Editing a minibinder against a phage portal protein

The site on this phage portal protein from an Oscillospiraceae bacterium posed a mixed chemical problem. A helix end and a pair of strands presented nonpolar side chains among lysines and exposed backbone groups, so a binder had to cover greasy surface while replacing the hydrogen bonds of displaced water. All structures and binding effects here were model predictions, and experiments might show otherwise.

Target sequence: MADENVTYAGNLSAFFAQNAQPIETVKVAVSKRFIDPTTGKPAEWELKAIPADKNGKLRNKNLKPVPVEGKHGVYTMQLDTAKYFSEMIAATVAFPNLSDAELQNSYGVMGEEALLGKMLLPGEYDNLLAAVQSVNGYDEDAEKQADEVQQVKN

Starting binder, 74 residues: SEIEYSEEDKLAIRLMLKALKERMSPEEFDELMNETNLKEIAKQVGGYEVEDDGLEVDIEIEPDGIRWRVRRRR

Residues are numbered along each chain. Every candidate was made from, and compared with, the best design so far, which changed only where stated.

The first candidate carried Ile3→Thr, in the binder's opening loop, where isoleucine rested against target Lys64. It ranked about the same. Threonine made no lasting contact, and binder Tyr5 lost its hydrogen bond to the backbone of target Pro65, so both interactions seemed dispensable here.

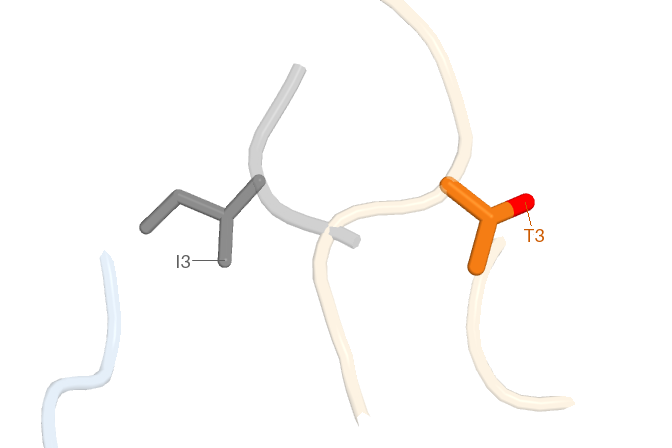
Ile3→Thr, with the old binder overlaid on the new pose and no target residue near enough to draw; close-ups show old side chains in gray, new ones in orange and target residues in blue. In every panel, a dashed line is a polar contact in that particular model; the text follows the consensus of the predictions, so the two can differ.

Tyr5→Phe/Trp68→Phe changed two aromatics. Tyr5 lay against target Pro65 and bonded to its backbone. Trp68, in the binder's second strand, covered target Pro65, Tyr75, Thr76 and Met77 and paired backbones with Tyr75. The candidate ranked far lower. It had no reliable bound position, leaving no contacts to interpret and either edit possibly responsible.

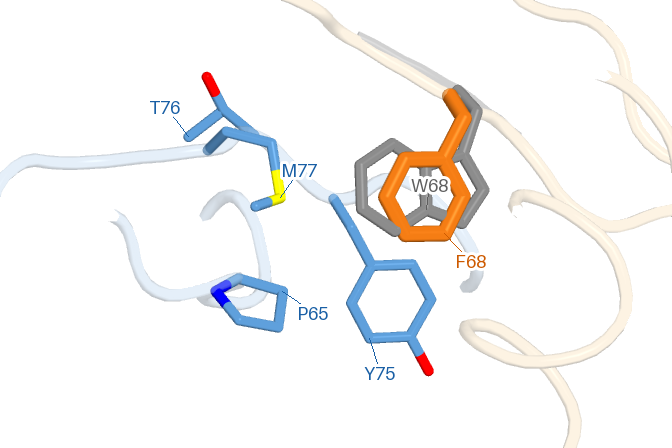
Trp68→Phe with target Pro65, Tyr75, Thr76 and Met77.

Ile13→Thr altered a first-helix residue that touched target Pro65. The edit was predicted to be harmless. Threonine, which branches at the beta carbon as isoleucine does, kept that contact, although the Tyr5 hydrogen bond disappeared.

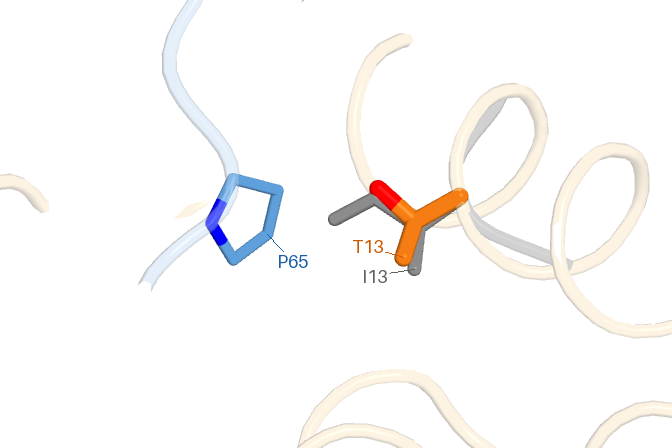
Ile13→Thr with target Pro65.

Tyr5→Phe, on its own, removed the hydroxyl that bonded to the backbone of target Pro65. The predicted effect was negligible. The ring still lay on the proline, and binder Thr36 gained a backbone hydrogen bond to target Lys61. This shifted suspicion for the earlier double edit toward position 68.

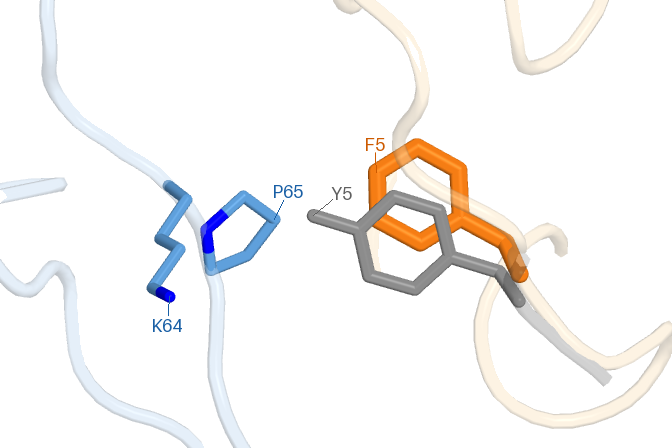
Tyr5→Phe with target Lys64 and Pro65.

Glu2→Arg/Asn37→His involved two binder loops. Glu2 had no steady partner, whereas Asn37 nestled against target Lys61, Asn62 and Leu63 and hydrogen-bonded to the backbone at Asn60, Lys61 and Leu63. This candidate was expected to be a much weaker binder. His37 held only Lys61, Arg2 grazed target Lys64, and binder Asn34 and Thr36 lost their contacts, though binder Glu8 gained a bond to target His72. The bulkier imidazole may have fitted poorly, or arginine may have been unwelcome near a lysine; the edits were not separated.

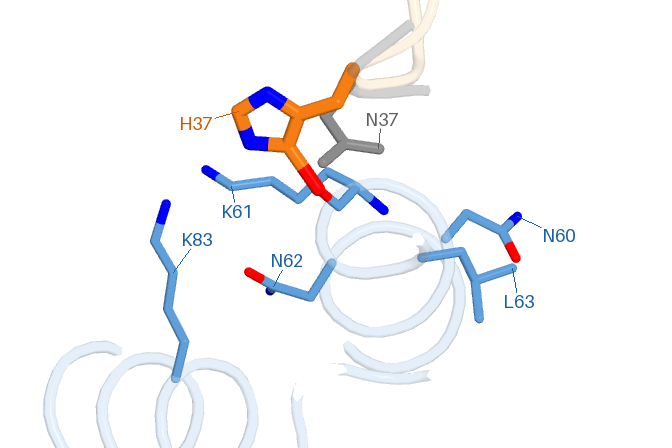
Asn37→His with target Asn60, Lys61, Asn62 and Leu63.

Trp68→Tyr put a phenol in place of the indole spanning target Pro65 and Tyr75 through Met77. It was predicted to be very harmful, and no trustworthy complex emerged. Since both single-ring replacements gave this result, the patch probably needed tryptophan's broader surface.

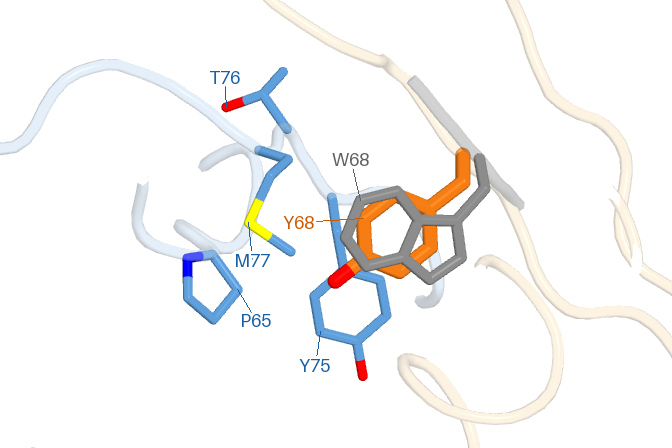
Trp68→Tyr with target Pro65, Tyr75, Thr76 and Met77.

Glu8→Thr shortened a first-helix side chain that only brushed target His72 and Tyr75. The ranking hardly moved. Threonine still skimmed Tyr75, as suited a position on the rim of the interface.

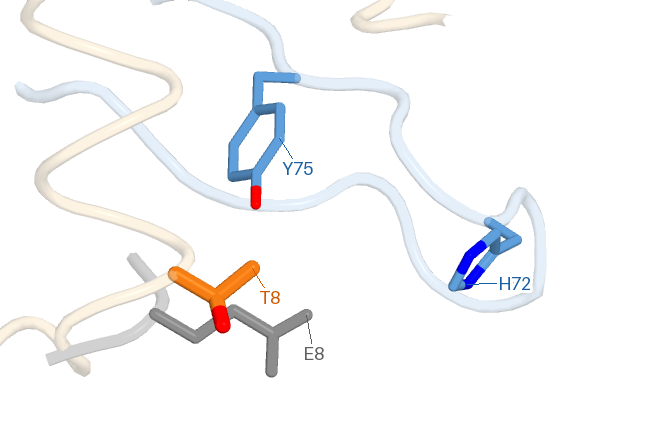
Glu8→Thr with target His72 and Tyr75.

Ile13→Leu moved the branch point of a side chain resting on target Pro65. The predicted effect was negative. Leucine still reached the proline and binder Thr36 gained a backbone bond to target Lys61, but binder Ile3 left target Lys64, Ile41 left Pro65, and Tyr5 lost its hydrogen bond. Given that threonine was tolerated, beta-branched shape may have mattered more than hydrophobicity.

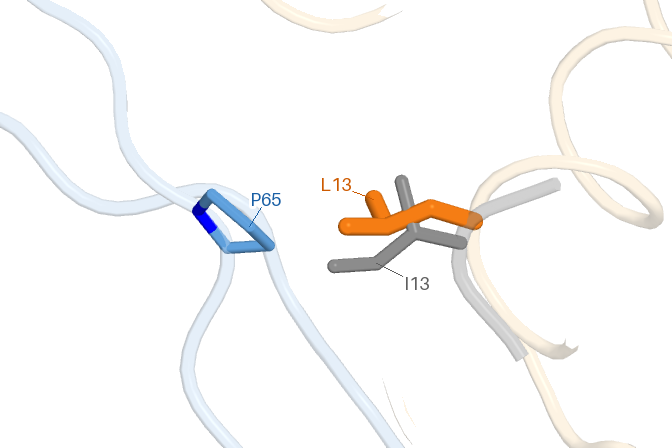
Ile13→Leu with target Pro65.

Glu2→Ala removed a charge near the binder's amino terminus that had no lasting target contact. No real change in binding was predicted. Alanine likewise found no partner, and a new bond from binder Glu8 to target His72 brought no evident benefit.

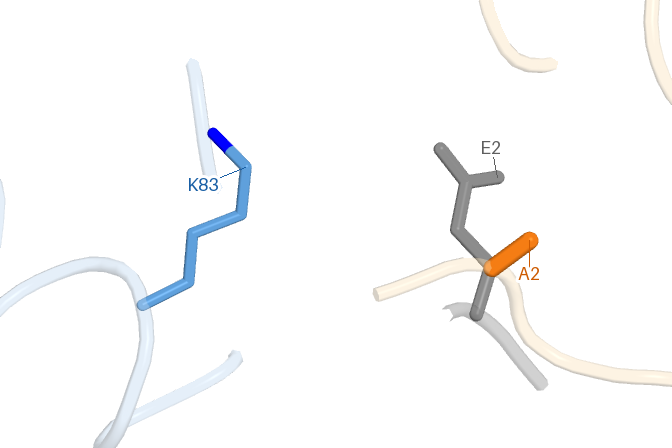
Glu2→Ala with target Lys83.

Glu8→Asp/Asn37→Thr trimmed the rim residue near target His72 and Tyr75 and replaced the asparagine bonded along target Asn60, Lys61 and Leu63. Together they were predicted to be harmless. Asp8 grazed Tyr75, while Thr37 lay against Lys61 through Leu63 and kept the bond to the Leu63 backbone. Binder Ile66 lost its backbone bond to target Thr76. A small polar residue apparently sufficed at 37.

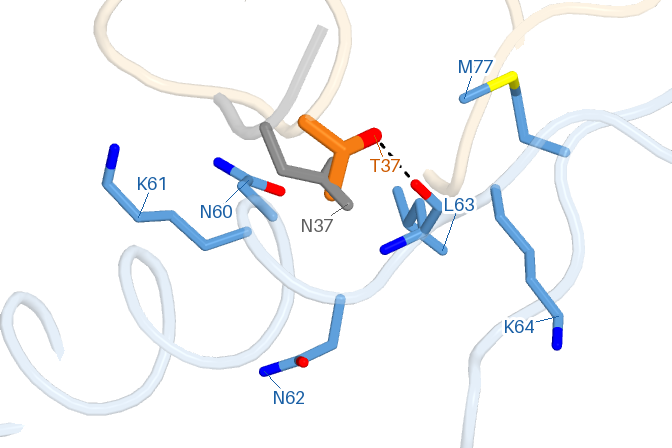
Asn37→Thr with target Asn60 through Lys64 and Met77.

Ile41→Val/Glu51→Asp shortened a third-helix residue touching target Pro65 and a loop residue without steady contacts. This candidate ranked higher and became the best design so far. Val41 stayed on the proline, Asp51 had no partner, and binder Glu8 bonded to target His72, while binder Asn37 lost its bonds to target Lys61 and Leu63 and its contact with Asn62. Valine may have allowed a closer fit, but the contacts gave no clear explanation and neither edit was tested alone.

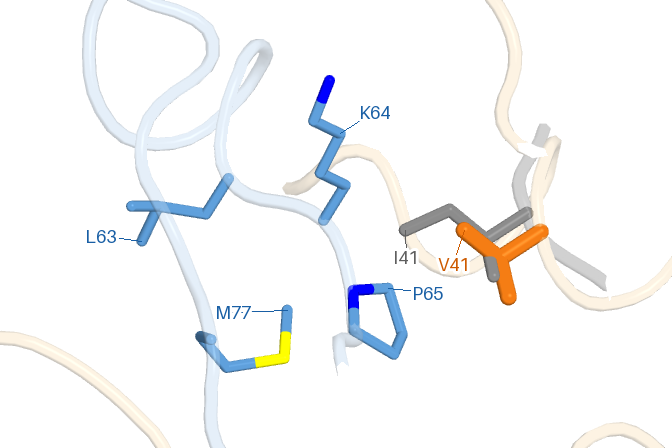
Ile41→Val with target Leu63, Lys64, Pro65 and Met77.

Ile3→Val/Val70→His changed the residue against target Lys64 and a second-strand residue whose backbone paired with target Gly73. The pair was predicted to diminish binding sharply, and the binder's placement became uncertain. Position 3 had already accepted threonine, so histidine disturbing the strand pairing was the likelier, though unproven, cause.

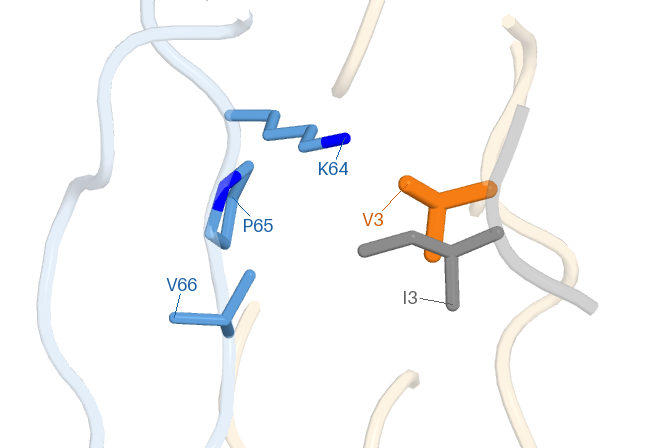
Ile3→Val with target Lys64, Pro65 and Val66.

Tyr5→Phe was tried again, now alongside Val41 and Asp51, once more removing the hydroxyl bonded to target Pro65. This time it ranked far lower. The ring remained on the proline, binder Asn37 regained contact and a hydrogen bond with target Leu63, and binder Leu38 reached target Met77. Those contacts did not account for the drop, but the hydroxyl's value seemed to depend on the surrounding sequence.

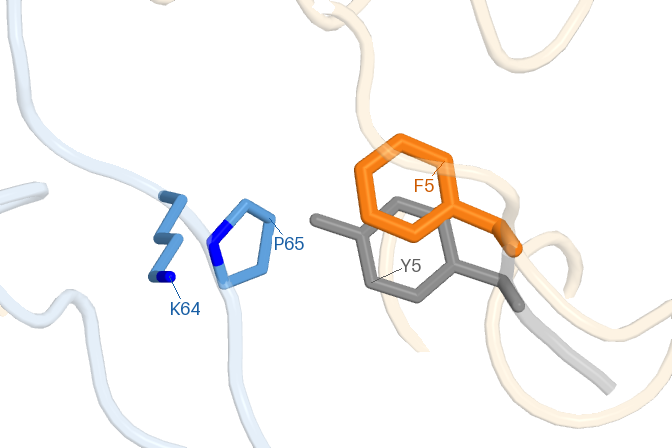
Tyr5→Phe with target Lys64 and Pro65.

Thr36→Phe enlarged a second-helix residue whose backbone bonded to target Lys61. It was predicted to boost binding and was carried forward. The ring settled against target Asn60, Leu63 and Met77, and binder Glu35 and the backbone of binder Pro63 formed hydrogen bonds to Asn60. Covering nonpolar surface plausibly outweighed what binder Ile66 and Trp68 gave up at Met77, a backbone pairing and a packing contact respectively.

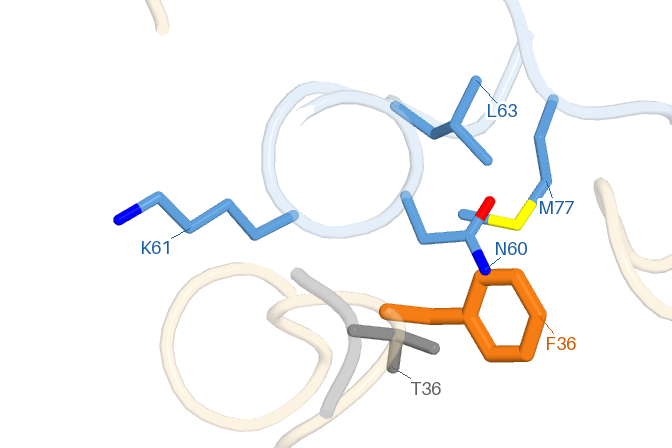
Thr36→Phe with target Asn60, Lys61, Leu63 and Met77.

Arg67→Phe removed a second-strand positive charge that sat near target Lys71. The predicted effect was neutral. Phenylalanine leaned on target Val74, but trading possible repulsion for packing achieved little, perhaps because the position was exposed to water.

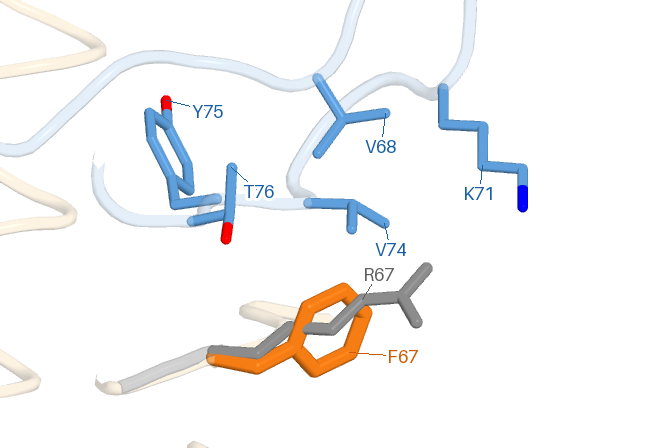
Arg67→Phe with target Val68, Lys71, Val74, Tyr75 and Thr76.

Gly65→Asn added a side chain in the binder's second strand, where glycine had scarcely reached target Leu63. The candidate was expected to be a stronger binder and became the best design so far. Asn65 hydrogen-bonded to target Thr76 and the Met77 backbone and lay against Met77, which also regained contact with binder Trp68 while losing Phe36. An amide can both donate and accept hydrogen bonds, which likely suited this strand edge.

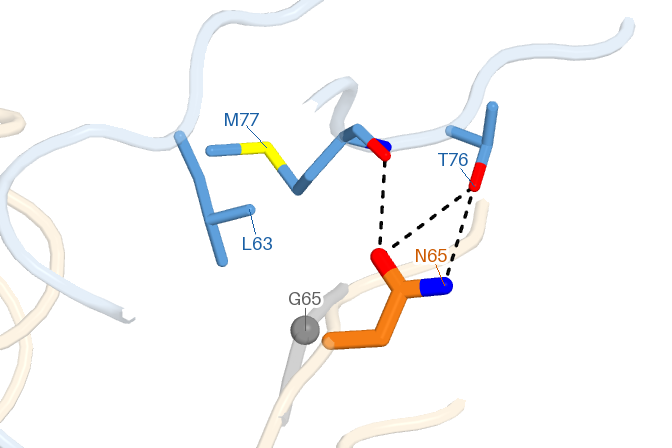
Gly65→Asn with target Leu63, Thr76 and Met77.

Arg69→Asn shortened a second-strand side chain lying across target Val74. It ranked about level. Asparagine only skimmed target His72, Gly73 and Val74, suggesting that the arginine's packing had contributed little.

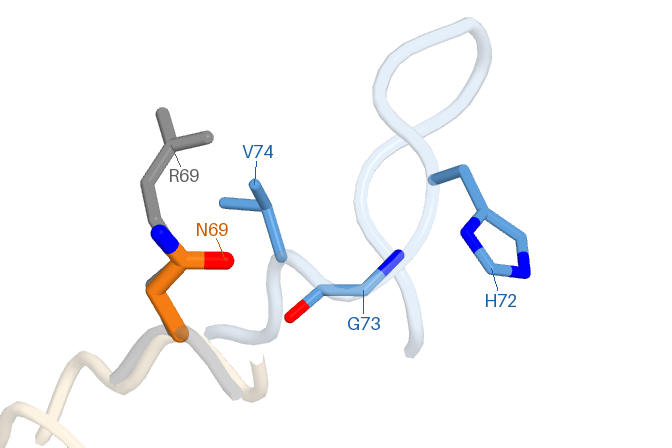
Arg69→Asn with target His72, Gly73 and Val74.

Phe36→Gln/Asp64→Thr replaced the ring on target Asn60 and Leu63 and a loop aspartate lightly touching target Arg59, Asn60 and Leu63. The predicted effect was strongly negative. Both new residues made only glancing contact, and binder Glu35 lost its hold on target Asn60 and Lys61. Binder Ile66 paired with target Met77 again, and binder Arg67 came near the like-charged target Lys71. Losing the ring was a plausible cause, although removing an acid near Arg59 could also have contributed.

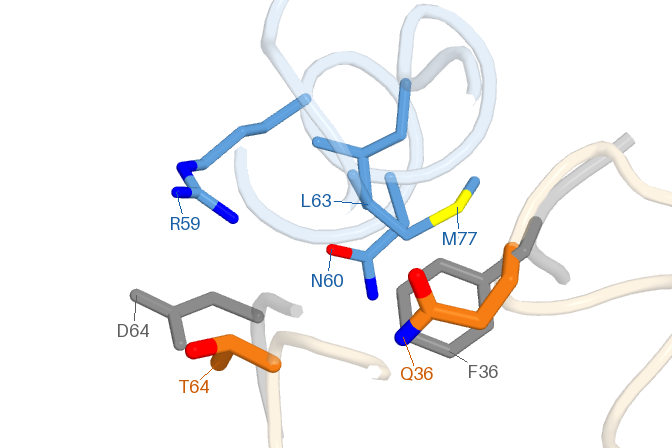
Phe36→Gln/Asp64→Thr with target Arg59, Asn60, Leu63 and Met77.

The best design overall carried Thr36→Phe/Ile41→Val/Glu51→Asp/Gly65→Asn. It ranked far higher than the start, with a confidently predicted interface.

Final sequence: SEIEYSEEDKLAIRLMLKALKERMSPEEFDELMNEFNLKEVAKQVGGYEVDDDGLEVDIEIEPDNIRWRVRRRR

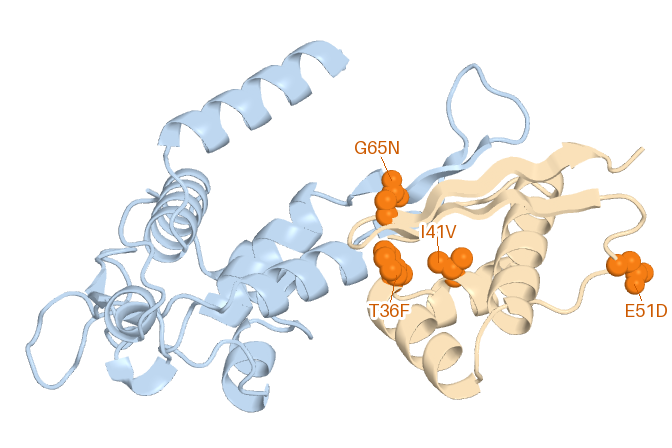
The whole final complex, with the target in pale blue, the binder in pale orange and the changed side chains as orange spheres.

The predictions favored a binder whose strand paired with target Gly73 and Tyr75 through Val70 and Trp68, with the large indole covering target Pro65 and Tyr75 through Met77. Around that proline they favored Tyr5, a beta-branched residue at 13, and Val41, whose benefit was seen only together with Asp51. Binder Asp9 and Ala12 met target Tyr75, though neither was varied. Near the target helix, the preferred arrangement was an aromatic ring at binder position 36 against target Asn60 and Leu63, Glu35 bonding to Asn60 and Lys61, and a small polar residue at 37. An amide at binder position 65 suited target Thr76 and Met77.

Binder positions 2, 3, 8, 67 and 69 each tolerated a substitution without predicted gain. The predictions argued against a smaller ring at 68, leucine at 13, and removing the Tyr5 hydroxyl once Val41 and Asp51 were present. Histidine at 37 or 70 and glutamine at 36 also looked risky, though each was seen only in a double edit.